# Shaping a nanobody against a cupin domain

The surface covered by this nanobody consists of two loops, one rich in small residues and the other in histidine and serine, alongside a few mostly hydrophobic strand residues. It belongs to a ChrR-like cupin domain-containing protein from Halomonadaceae. All structures here were modeled, so every effect on binding is a prediction rather than a measurement.

Target sequence: MKEIFQPAKSGRSDIEQFLVIETESLDWQDSGIPGFQHKVLYREENDAIETMLIEMAPGAFSDSHSHDRREQIYVINGDFYDQNHRYKAGDFLMREPETNHIAGSDGGALILLVFSK

Starting nanobody: QVQLVESGGGLVQAGGSLRLSCAASRRTSGFKALAWFRQAPGKEREFVAKIVVALGIRTYGDSVKGRFTISRDNAEYLVYLQMDSLKPEDTAVYYCAASTGSGGFNRESAYDYWGQGTQVTVSS

Co-folded model of the target and the binder:
């Protein structure tokens, strides 16, 4: 089992002042929502910042939900949607804390997600 | 082994508020979801709210959306349920639950760890 609150051991290089992770050496973890998997890249102990990759399978859908942290999302590949917009590779979006939204992808997507307080 | 303990239950008039707390007896790194369920007399246990730990996704049962808020404190492994605008039909024993499995977190069968429950009674 990988530790949830620490970067994965595989593919990590700890150099003073730098964090370098070979993300393809990390295992995808089930996010608890059908069609969603993630890799944690960085997490501060107090959960002030958490950075992860999220992969949405084709047809993935997460019903209306909210977060207590700000989300910053960059779409690396594919596309996904919420109740208001469709986002494609190269797009950036930000959501303020406590906003309700859905999330889904028809053809699949890979995003970089940063949670921050 | 890990034990879950609920607190904060009690008697309250309709329209009032209560805050439930759930504490784990020790830290664990294996939980994928934390949830509240409830069981009214003569009824089956019902999903109330959950947090999917990895993504911080909070989800609510239809009967409590907009009135209840689940939240989490990483220190001491605390999970809270803030219950506002309480109705007599919210009367039930409320259970804290945790899962180390995957998927299906709205179903009670997905949860490996359960508290003993705390009574909430809402009078008209």
């Amino acid at each position: 089992m990988k530790e949830i609150f620490q970067p994965a051991k595989s593919g990590r290089s700890d150099i003073e002042q730098f964090l370098v992770i070979e993300t393809e050496s990390l295992d995808w973890q089930d996010s608890g929502i059908p069609g969603f998997q993630h890799k944690v890249l960085y997490r501060e102990e107090n959960d002030a910042i958490e950075t992860m990759l999220i992969e949405m399978a084709p047809g993935a859908f997460s019903d209306s939900h909210s977060h207590d942290r700000r989300e910053q999302i960059y779409v690396i590949n594919g596309d996904f949607y919420d109740q208001n917009h469709r986002y494609k590779a190269g797009d950036f979006l930000m959501r303020e804390p406590e906003t309700n939204h859905i999330a889904g992808s028809d053809g699949g997507a890979l995003i970089l997600l940063v949670f921050s307080k | 082994q890990v034990q879950l303990v609920e607190s904060g239950g009690g008697l309250v008039q309709a329209g009032g508020s209560l805050r439930l707390s759930c504490a784990a007896s020790r830290r664990t790194s294996g939980f994928k979801a934390l949830a509240w369920f409830r069981q009214a007399p003569g009824k089956e246990r019902e999903f109330v709210a959950k947090i999917v730990v990895a993504l911080g996704i909070r989800t609510y049962g239809d009967s409590v959306k907009g009135r209840f808020t689940i939240s989490r404190d990483n220190a001491e492994y605390l999970v809270y349920l803030q219950m506002d605008s309480l109705k007599p039909e919210d009367t039930a024993v409320y259970y804290c639950a945790a899962s180390t499995g995957s998927g299906g977190f709205n179903r009670e069968s997905a949860y490996d760890y359960w508290g003993q429950g705390t009574q909430v009674t809402v009078s008209s």

The target loops span D30 to P34 and D63 to D68. Numbering runs sequentially along each chain, without an antibody numbering scheme. The starting nanobody could not be placed on the target with confidence, and each variant was built on, and compared with, the best design so far.

## CDR1 and the middle of CDR2

The first replacement, R27E in CDR1, left predicted binding about the same and was not kept. It reversed a charge, but the glutamate found no consistent partner on the target.

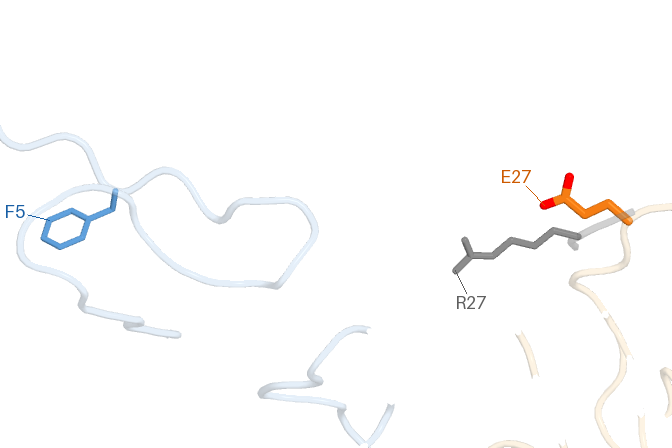
R27E near target F5, with the old side chain in gray, the new one in orange and target residues in blue. Dashes in these pictures mark polar contacts in a single prediction; the text goes by what most predictions agree on, which may be fewer bonds.

A54G in CDR2 gave a predicted loss. Removing the methyl group allows more backbone freedom, but neither version had a reliable placement, so no contact explains the result.

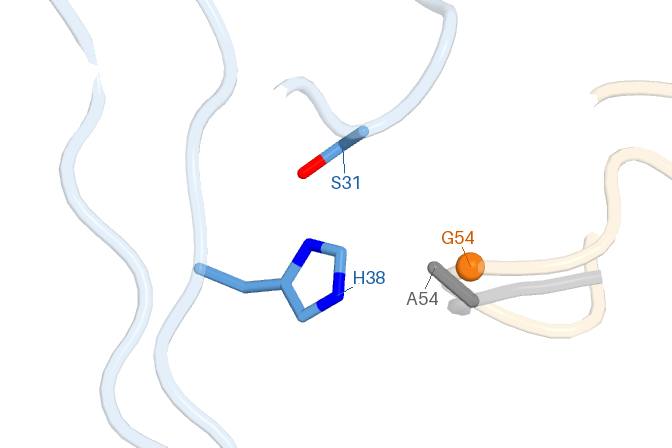
A54G beside target S31 and H38.

Together, A54W and L55Q were predicted to destabilize the complex. One added a bulky ring and the other made a greasy side chain polar. The binding geometry stayed uncertain, and the starting sequence remained the best design so far.

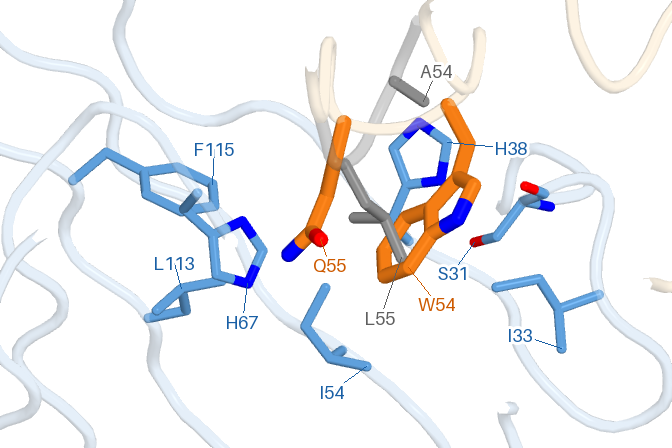
A54W and L55Q among target residues including S31, I33, H38 and H67.

## CDR2 along the histidine loop

I57A with R58K produced a large predicted gain, and both were carried forward. The nanobody now had a defined position, with its A57 resting against target H65. Its K58 formed a backbone-to-backbone hydrogen bond with target S66 and a salt bridge with target E98.

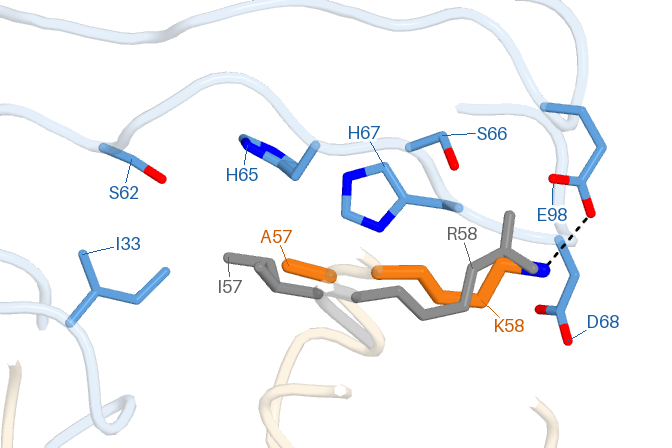
I57A and R58K with target H65, S66, D68 and E98.

Reversing one of them, K58R, made no appreciable predicted difference, so lysine stayed. Arginine preserved both interactions, added hydrogen bonds to target S66 and the H67 backbone, and touched target D68, all without benefit. Because this variant differed from the start only by I57A, it points to alanine as the source of the earlier gain. Perhaps the branched isoleucine had kept the two backbones apart.

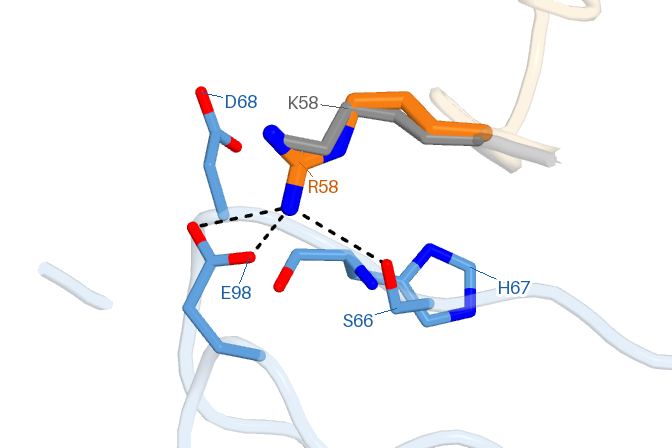
K58R with target S66, H67, D68 and E98.

## CDR2 and CDR3 around the target loops

G103V in CDR3 was predicted to stabilize the complex and joined the best design so far. Glycine had only grazed target G32, whereas valine formed a hydrogen bond with it, backbone to backbone. Binder K32 also settled against target D30 and G32, and binder S102 against G32, while binder G56 lost a hydrogen bond to target H67 and binder F105 left G32. Valine restricts the main chain more than glycine does, which may have held CDR3 in a suitable shape.

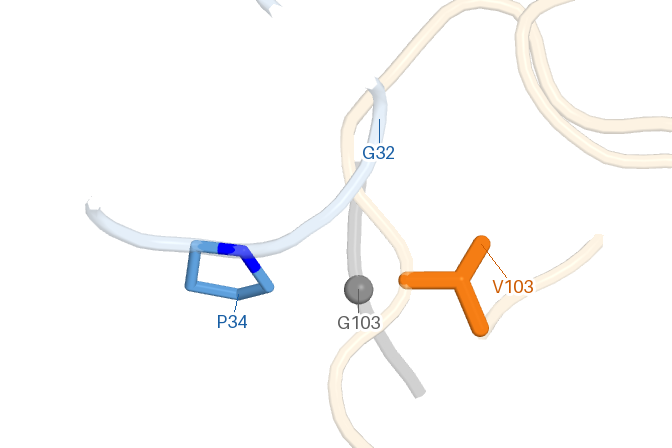
G103V beside target G32 and P34.

Combining V52H and K58T led to a large predicted loss. Binder V52 had lain against target G32 and I33, a snug spot for a larger, polar ring, and threonine could not reproduce the K58 salt bridge. Either change might explain why the complex could no longer be modeled reliably.

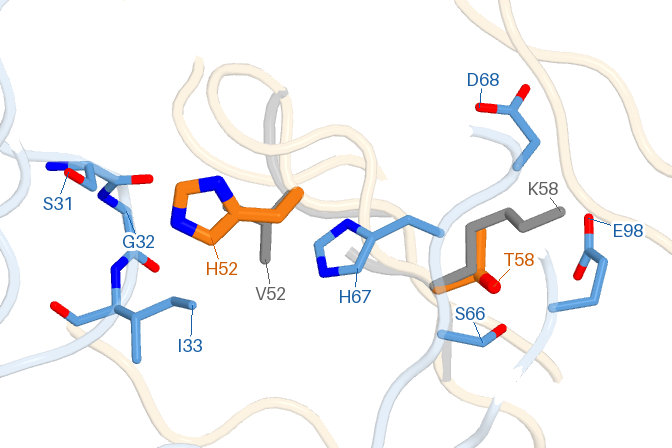
V52H and K58T overlaid on the earlier design's placement, with target G32, I33, S66 and E98.

A57P was predicted to destabilize the complex severely. Alanine had contacted target H65, but with proline no dependable arrangement emerged. Proline's ring constrains the backbone, and it plausibly disturbed the pairing between neighboring binder K58 and target S66.

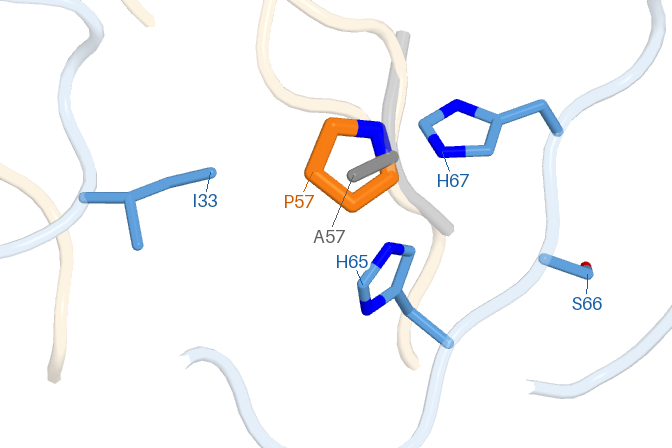
A57P with target I33, H65, S66 and H67.

The pair V52L and G104S brought a predicted loss. Leucine kept valine's contact with target I33 but not with G32, and binder A54 came away from target S31. Serine leaned on target P34, where glycine had only brushed P34 and D63. The larger side chains may have eased the nanobody off this loop, though their effects cannot be separated.

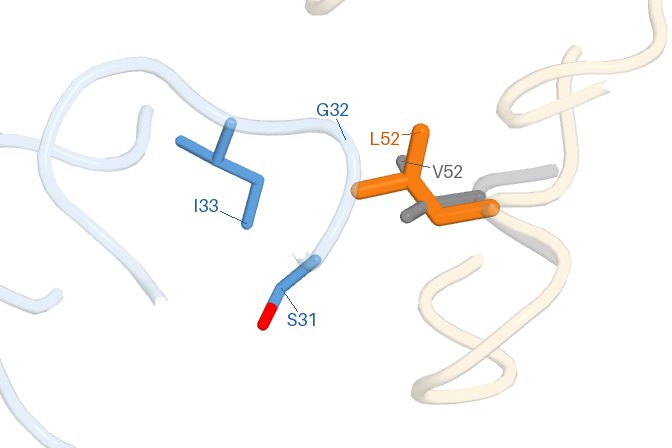
V52L with target S31, G32 and I33.

With A54P and S102N came a large predicted loss. Binder A54 had touched target S31, while binder S102 had nestled against target G32, I33 and P34 and hydrogen-bonded to the I33 backbone. The variant had no trustworthy placement, possibly because proline distorted CDR2 or asparagine was too long for serine's niche.

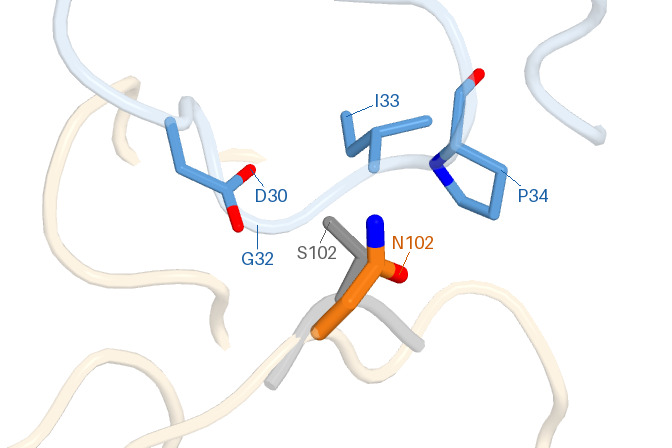
S102N with target D30, G32, I33 and P34.

A54D plus A57M was predicted to destabilize the complex. Aspartate traded alanine's contact with target S31 for H38, and methionine reached beyond target H65 to I33, F36 and H67. Binder L55 also met target H38, and binder G56 regained its bond to H67. Binder K32 swapped its close fit against target D30 and G32 for a hydrogen bond to the D30 backbone, and binder T59 lost its bond to the target S64 backbone. The extra reach seems to have come at the expense of the existing fit.

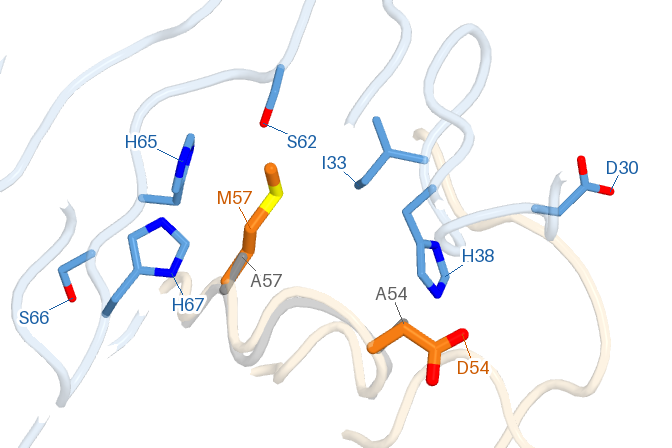
A54D and A57M with target residues including I33, H38, H65 and H67.

## The rim and center of the interface

G30D in CDR1 and F105G in CDR3 yielded a predicted gain, and both entered the best design so far. Binder position 30 had no lasting target contact before or after. The phenylalanine had none either, and its replacement merely skimmed target D63. Binder K32 gained a hydrogen bond to the target D30 backbone, while binder K58 lost its salt bridge to target E98 and paired with D68 instead. The benefit may have been indirect, through loop shape, and cannot be assigned to either replacement.

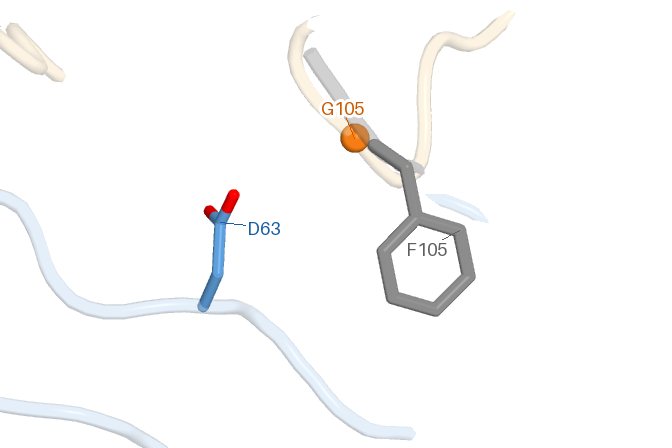
F105G near target D63.

K32R with K58I was predicted to destabilize the complex greatly, and its geometry became uncertain. Binder K32 had fitted against target D30 and G32, and binder K58 had engaged target S66 and D68. Arginine retains the charge in a different shape, while isoleucine cannot form a salt bridge.

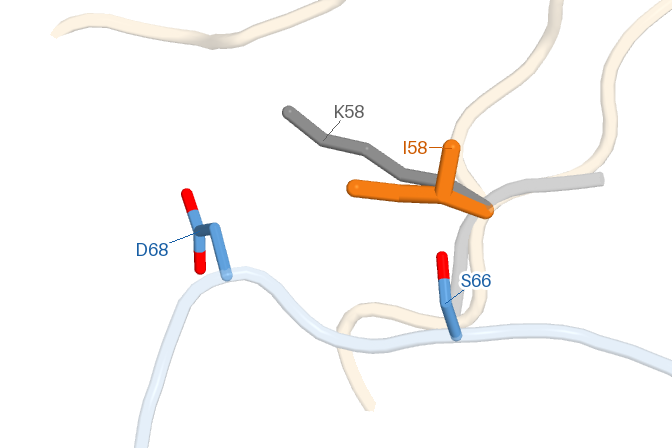
K58I with target S66 and D68.

A large predicted loss followed L55A and A57Q. Binder L55 had contacted target S31 and M52, with a backbone hydrogen bond to H67, and binder A57 had sat against target H65. Shrinking the leucine presumably gave up hydrophobic contact, and glutamine may have fitted poorly beside the histidine. No convincing complex remained to tell these explanations apart.

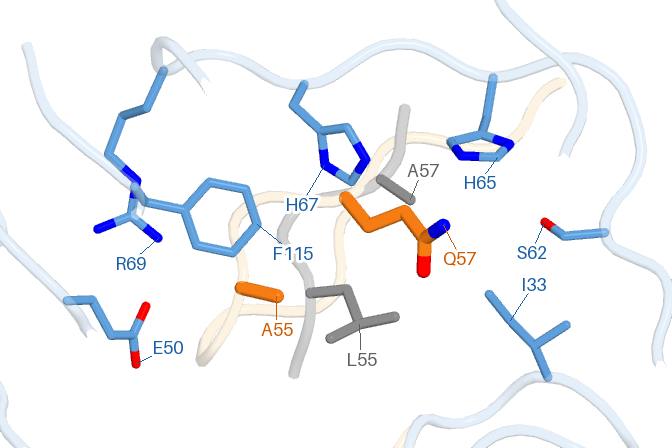
L55A and A57Q with target residues including I33, H65, H67 and F115.

On its own, K32R caused a large predicted loss and left the nanobody's position unresolved. Positive charge was evidently not enough: arginine's broad, flat tip may not fit where lysine met target D30 and G32. This replacement could account for the earlier paired result, leaving the effect of K58I unknown.

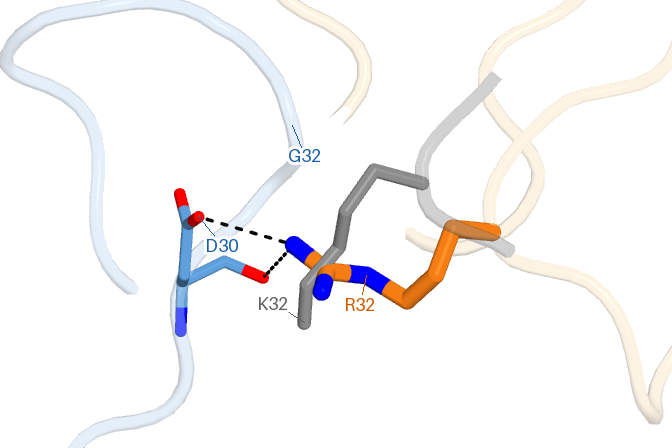
K32R beside target D30 and G32.

S102F and G104K were predicted to destabilize the complex sharply. Phenylalanine touched target D30, G32, I33 and P34 but lacked the hydrogen bond that serine by then made to D30. Lysine found no stable partner where glycine had skirted target P34 and D63. Binder K32 also lost its close contact with target D30, and binder L55 with target M52, suggesting that the added bulk displaced other parts of the interface.

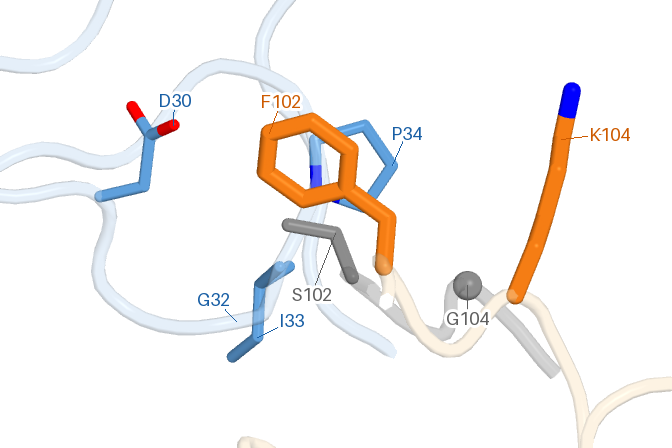
S102F and G104K with target D30, G32, I33 and P34.

## What this target wants

The best design overall carried G30D, I57A, R58K, G103V and F105G. It showed a large predicted gain over the start, with moderate confidence in the modeled interface.

Final nanobody: QVQLVESGGGLVQAGGSLRLSCAASRRTSDFKALAWFRQAPGKEREFVAKIVVALGAKTYGDSVKGRFTISRDNAEYLVYLQMDSLKPEDTAVYYCAASTGSVGGNRESAYDYWGQGTQVTVSS

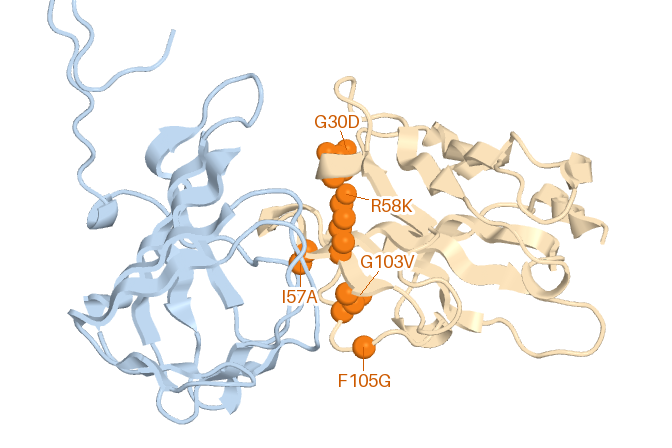
The final complex, with the target in pale blue, the binder in pale orange and side chains that differ from the start as orange spheres.

The predictions favor a close fit to both target loops, supported by backbone hydrogen bonds. Along target S64 to D68, they favor alanine at binder position 57, lysine or arginine at 58, and the T59 bond to the S64 backbone. Along target D30 to P34, they favor lysine at binder position 32 and valine at 103.

The best design also kept compact V52 and A54, hydrophobic L55 against target M52, small polar S102 and glycine at 104, though the evidence for these binder residues came mostly from paired replacements. The clearest things to avoid are arginine at binder position 32 and proline or isoleucine at 57. More broadly, the predictions discourage adding bulk simply to touch more of the target.